Q: The target is a DUF6036 family nucleotidyltransferase from Acinetobacter.

Target sequence: MAIYSHSPITLAIFKLFQELEDYIAKNNQNLPHGAIKAYIFGGCAFHIHTNARGSNDIDAEIQAIQQLKKQDILLFLENNDIEYLDHNNLETNLEFDRSFNTSLASVDPDYVERAIPLVSNRIVEVYLVSGLDLAISKLARLSDRDIEDSK

Starting binder: DEESASEFLLEIFEDERDDFYEIVEIFKRIENREEKEEILRILKAAAKIFERLMDDDDEDEEDGEFEKWRRRMRERFLKIAIAVAEELLKN

This is the structural model for those sequences.
């Protein structure tokens, strides 16, 4: 199964997480590889799998070692938009969606084992969730929205 | 503003359609039959949940037409996705 890891959106995602790594490395010493792992879901994951249009919102599950405060990581990502040029040479922004990390963390923990590595052997690693887990996450979000609406 | 209301409903319809379109597109690209069958099982489970929600809507006269329309639309898209997934599994 081919993935589209060189598109403008994908490169912008990598830039965001490189900036996170630079920030974390300045404020911490002796961090192992994989101290932070980002698992990409949502419209960005759909784009990387299919080369279809992307999303300007990054939906990602963030996992971090106990030495690091996840809330500080989420705040950094939320406040550090990445500007890039899309396929039509139009300026746009890629934004991190913090709310995703609170809604999907418990749906299926096995997604980690099926994930496809995009950036490896660094303090901040980036993974693409499998097609199966992407489909599951979309269905889980539909169910949650309907449960909230019915209350 | 009738024009603005029509544009809003169209955007909601397209967003819901696109979510289900994306599920079907991912389903097509999955090579493992066991994983495809798992997605189909989840689609069917979701459809049963929405059938119960539609039955409850009939008992609540104060629910807005928009909420009833949205639930009906989601049920329709789920049924379409299931039919497409079943056809794709025949091959």

A: Every structure and outcome here is a computed prediction, and no binding has been measured.

Q: Should the binder mutation Glu25Gln be considered a downgrade from the starting design?

A: Yes, a large predicted downgrade. Glu25, in the binder's first helix, rests against target Phe46, and with glutamine there the binder has no reliable placement. The swap removes a charge while barely changing shape, so that contact alone does not explain the loss.

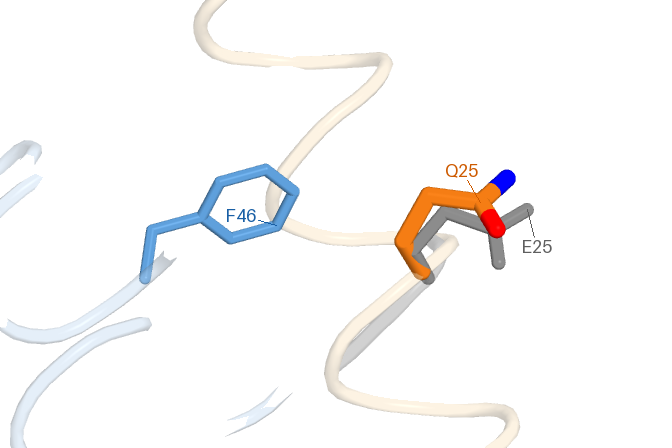
Glu25Gln beside target Phe46, with the old side chain in gray, the new one in orange and target residues in blue. These views use one predicted model apiece and draw its polar contacts as dashes; the description keeps to bonds found in a majority of the models.

Q: Is a design with Glu35Gln, Ile39Val and Arg70Tyr expected to keep, gain or lose binding?

A: It is expected to lose binding. In the second helix, Gln35 still touches target Leu132, but shortening Ile39 to valine gives up Leu132 and keeps only target Ala135. In the third helix, Tyr70 makes no lasting contact, and binder Arg74 no longer sits near the like-charged target Arg145. The lost packing may outweigh any relief of repulsion, though no mutation is isolated.

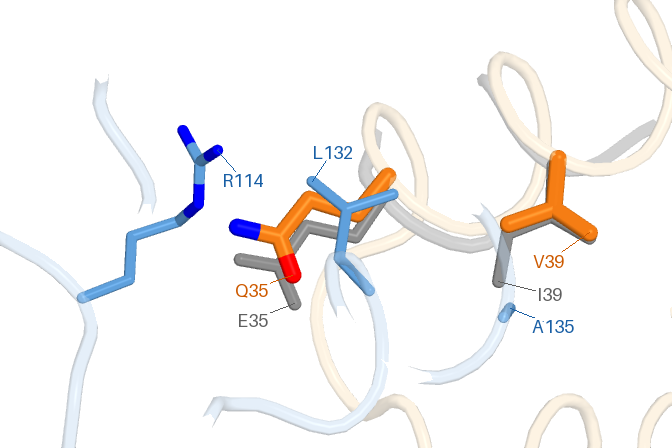
Ile39Val and Glu35Gln with target Arg114, Leu132 and Ala135.

Q: Are Glu16Asp, Glu35Gln and Glu38Tyr together likely to harm binding?

A: No, they are predicted to help. Asp16, in the first helix, gives up the glutamate's faint contact with target Leu142 and Arg145. Gln35 stays on target Leu132, while position 38 moves from Leu132 to target Ile136. An aromatic ring and a neutral amide plausibly suit this greasy patch better than two acids, but the credit belongs to the set. All three carry forward into the running best.

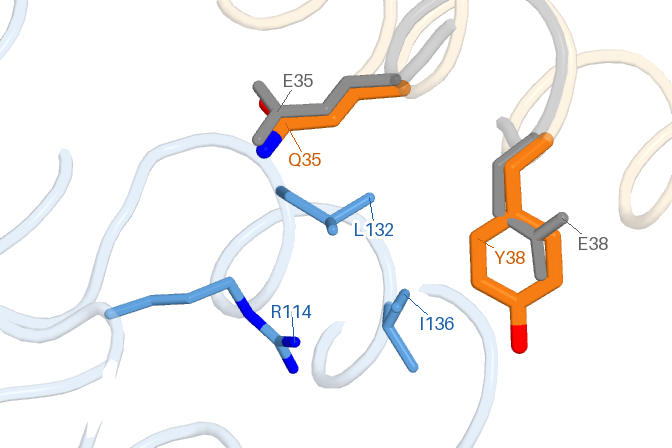
Glu35Gln and Glu38Tyr with target Arg114, Leu132 and Ile136.

Q: If we introduce Glu25Met and Ala46Asn, should we expect the binder to improve?

A: No, the prediction shows no meaningful change. Met25 lies against target Phe46 as the glutamate does. In the second helix, Ala46 has no consistent partner, whereas Asn46 hydrogen bonds to target Ser143. The effects could be small or could cancel. Position 25 apparently can do without a charge, which leaves the glutamine result unexplained. The running best stays.

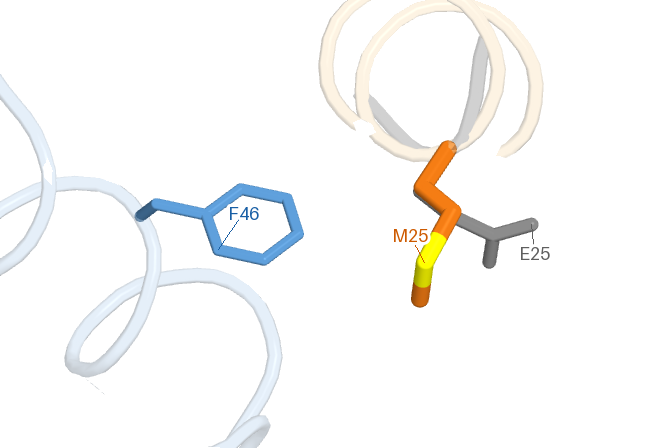
Glu25Met beside target Phe46.

Q: Would Phe20Tyr, Glu22Asp and Arg29Glu be a downgrade from the running best?

A: Yes, a severe one, with no dependable complex predicted. All three sit in the first helix. Phe20 packs against target Leu142, and Glu22 touches target Phe46 and forms a salt bridge with target Lys138. Arg29 lies against target Met1 and Thr50 and hydrogen bonds to the backbone of target Ala2 and His49. Glutamate cannot donate such bonds, though the shorter acid at 22 or the added hydroxyl at 20 could also be responsible.

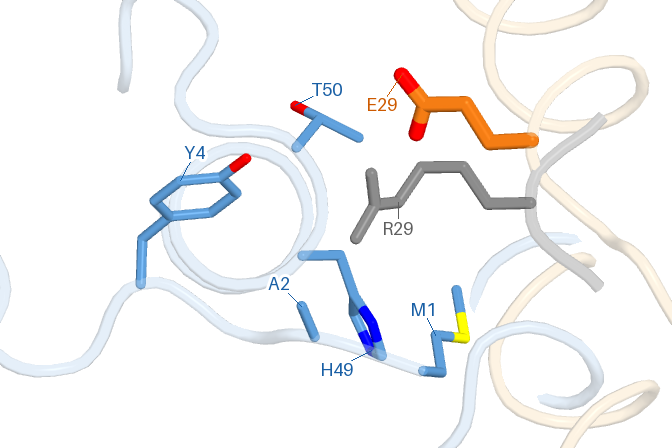
Arg29Glu overlaid on the earlier design's pose, with target Met1, Ala2, Tyr4, His49 and Thr50.

Q: Should Asp19Met keep, gain or lose binding?

A: It is predicted to gain binding. In the running best, Asp19 of the first helix only grazes target Lys138 and Leu142, whereas methionine packs against both. Its longer, flexible, nonpolar side chain probably covers the leucine and the lysine's hydrocarbon stem better. This mutation acts alone, so it earns the credit, and it joins the running best.

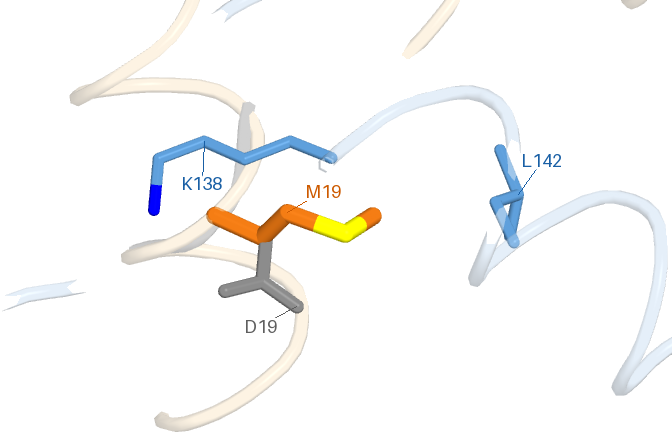
Asp19Met with target Lys138 and Leu142.

Q: Is the combination of Ile23Trp, Leu43Phe and Arg71Gln likely to be harmful?

A: Yes, very harmful in the prediction, which no longer settles on a binding position. Ile23 in the first helix and Leu43 in the second both meet target Leu139, and Ile23 also touches target Lys138. Arg71, in the third helix, only brushes target Asp146. Crowding from two larger rings around the same leucine is a reasonable guess.

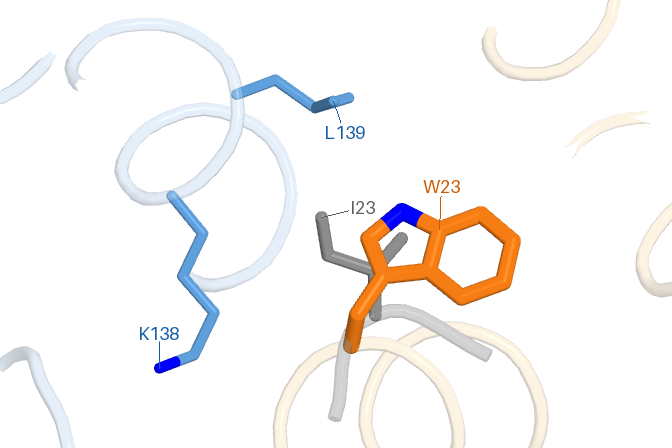
Ile23Trp overlaid on the earlier design's pose, with target Lys138 and Leu139.

Q: Should we expect an improvement from Tyr21His and Arg74Tyr?

A: No, expect a steep decline. Position 21, in the first helix, has no stable target contact with either residue. Arg74 packs against target Leu142 and pairs with the charge of target Asp146, while tyrosine keeps only the packing. The missing salt bridge is the visible suspect, although His21 could affect the binder's own fold.

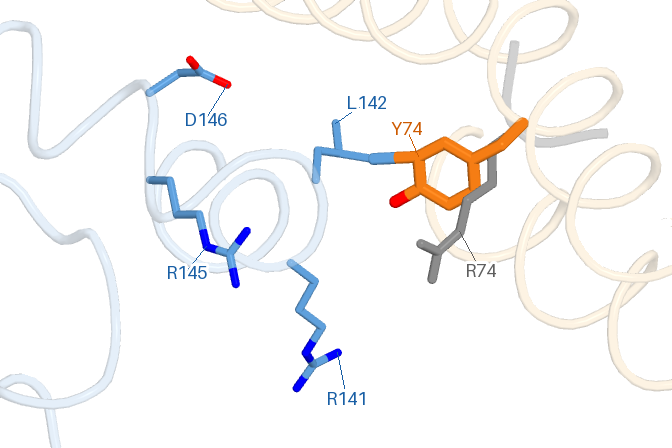
Arg74Tyr with target Arg141, Leu142, Arg145 and Asp146.

Q: Do Gln35Met and Arg74Leu amount to a downgrade?

A: Yes, a large predicted downgrade, with the docking now uncertain. Gln35 touches target Leu132, a partner that methionine might seem to suit. Leu74, like tyrosine, cannot form a salt bridge with target Asp146. Both results suggest that arginine is useful here, but each comes with a second mutation.

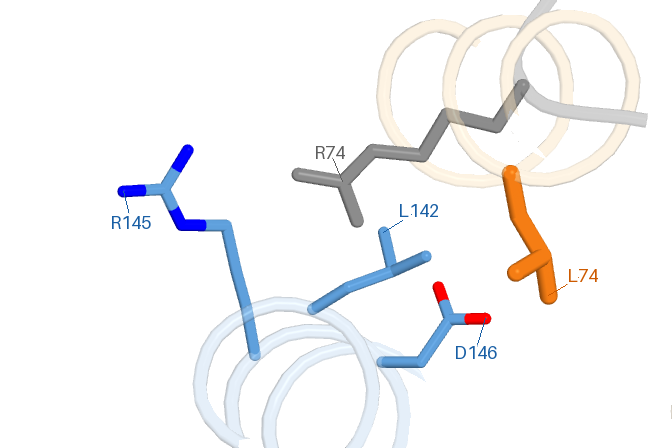
Arg74Leu overlaid on the earlier design's pose, with target Leu142, Arg145 and Asp146.

Q: What is expected to happen to binding with Glu22Arg, Ile30Leu and Phe50Asp?

A: Predicted binding falls sharply, and no convincing arrangement emerges. Arg22 puts a positive charge where glutamate pairs with target Lys138. Asp50, in the second helix, replaces a ring lying against target Leu142 and Asp146 with an acid that could repel the latter. Ile30, in a loop touching target Gly131, changes more mildly. Either charge change could plausibly account for the loss.

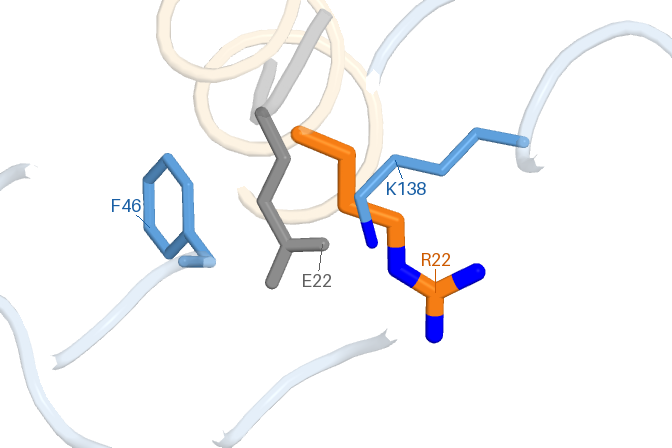
Glu22Arg overlaid on the earlier design's pose, with target Phe46 and Lys138.

Q: Are Gln35Met, Tyr38Trp and Arg70Ala likely to hurt?

A: Yes, they are predicted to hurt greatly, leaving the binder without a well-defined position. Gln35 and Tyr38 touch target Leu132 and Ile136 respectively, while Arg70 has no regular partner in the running best. Tryptophan may be too bulky, and Met35 again appears in a poor design, but the contacts do not identify the cause.

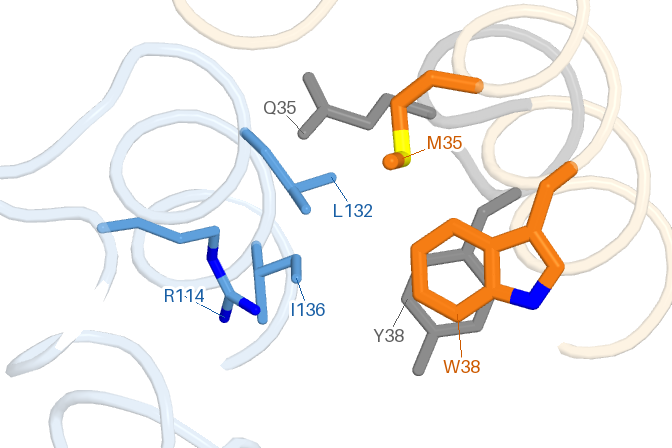
Tyr38Trp and Gln35Met overlaid on the earlier design's pose, with target Arg114, Leu132 and Ile136.

Q: If we introduce Ile39Lys, Phe50Ser and Leu53Val, should the binder improve?

A: No, expect a major decline, with no trustworthy complex. All three lie in the second helix. Lys39 brings a charge to the nonpolar target Leu132 and Ala135. Ser50 removes the ring from target Leu142 and Asp146, and Val53 shortens another side chain touching Asp146. Packing probably suffers at both ends of this contact strip.

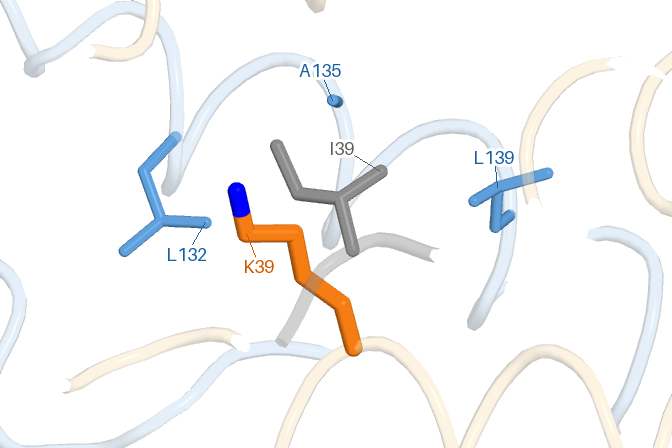
Ile39Lys with target Leu132, Ala135 and Leu139.

Q: Should Ile23Val with Tyr38Arg be considered a downgrade?

A: No, a predicted upgrade. The smaller Val23 still reaches target Lys138 and Leu139. Arg38 trades the tyrosine's contact with target Ile136 for a salt bridge to Asp108 in a target loop, although it also approaches the positive target Arg114. The new pairing may outweigh that repulsion, or valine may simply fit better. Both mutations enter the running best.

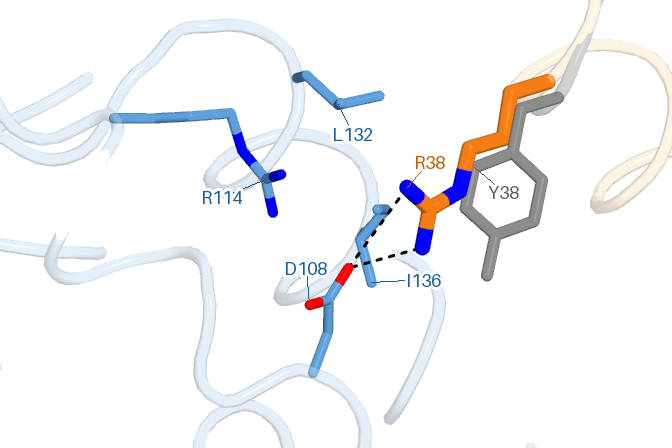
Tyr38Arg with target Asp108, Arg114, Leu132 and Ile136.

Q: Is a design with Ile42Thr and Ala46Asp expected to keep, gain or lose binding?

A: It is expected to lose a great deal, and its placement becomes unreliable. Ile42, in the second helix, packs against target Ile136 and Leu139, while Ala46 now lightly touches target Leu142. Both mutations bring polar groups to a hydrophobic surface, so either could be costly.

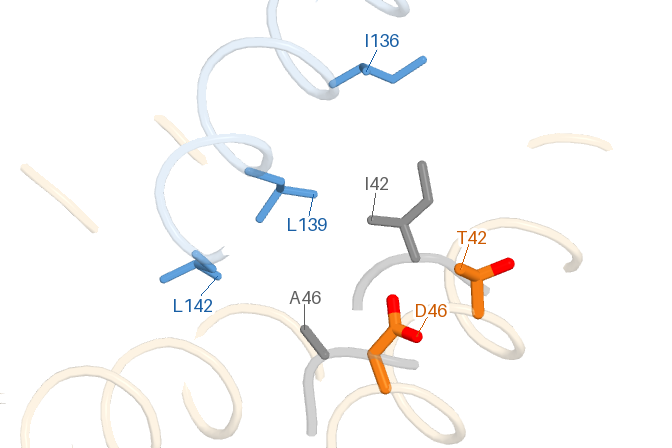
Ile42Thr and Ala46Asp overlaid on the earlier design's pose, with target Ile136, Leu139 and Leu142.

Q: Is Ala46Asp alone likely to be harmful?

A: Yes, it is predicted to be very harmful, again with no settled docking. The similarly sized Asn46 is tolerated in the earlier design with Met25, so a negative charge beside target Leu142 is a likelier problem than bulk. Because Asp46 is enough to cause a large loss, the effect of Thr42 remains unknown.

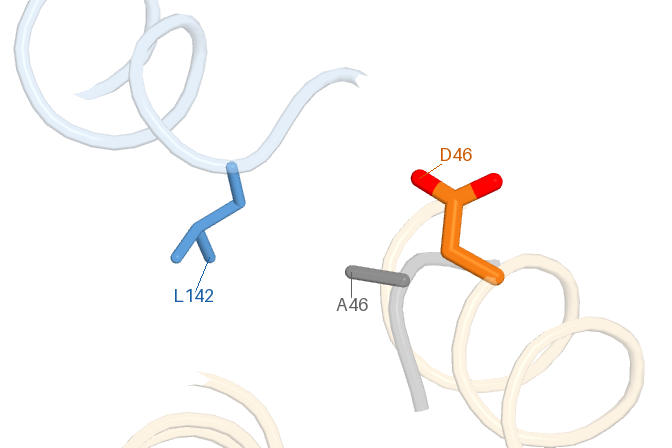
Ala46Asp overlaid on the earlier design's pose, with target Leu142.

Q: Which design is best overall?

A: The one carrying Glu16Asp, Asp19Met, Ile23Val, Glu35Gln and Glu38Arg. It is predicted to be far better than the start, with a confidently modelled interface.

Final binder: DEESASEFLLEIFEDDRDMFYEVVEIFKRIENREQKERILRILKAAAKIFERLMDDDDEDEEDGEFEKWRRRMRERFLKIAIAVAEELLKN

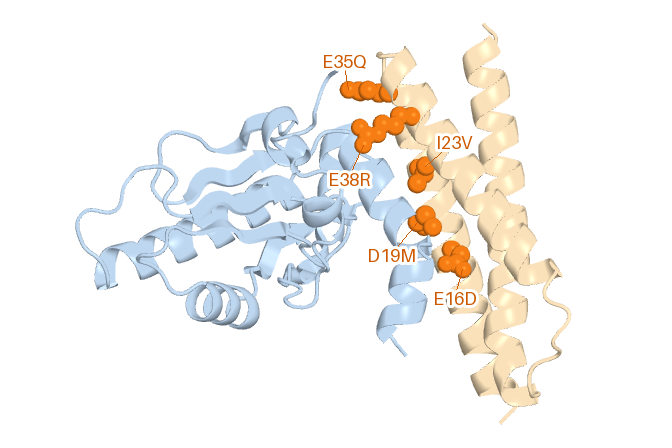
The final complex, with the target in pale blue, the binder in pale orange and side chains that differ from the start as orange spheres.

Q: What does this target want from a binder?

A: The predictions favor nonpolar cover along the target helix that presents Leu132, Ala135, Ile136, Leu139 and Leu142. The binder supplies it with Met19, Phe20, Val23 and Ile26 from its first helix, and Ile39, Ile42, Leu43 and Phe50 from its second. Methionine at 19 is the only gain traced to a single mutation.

Around that core, they favor matched polar groups: binder Glu22 for target Lys138, Arg38 for target Asp108, and Arg29 for the backbone of target Ala2 and His49. Binder Gln35 and Arg74 also appear worth keeping, although in the final design Arg74 touches target Leu142 without its earlier salt bridge.

The clearest things to avoid in the binder are aspartate at 46 and glutamine at 25. Combined mutations also argue, less firmly, against large rings at 23 and 43, smaller or charged residues at 39 and 50, methionine at 35, and charge reversals at 22 and 29.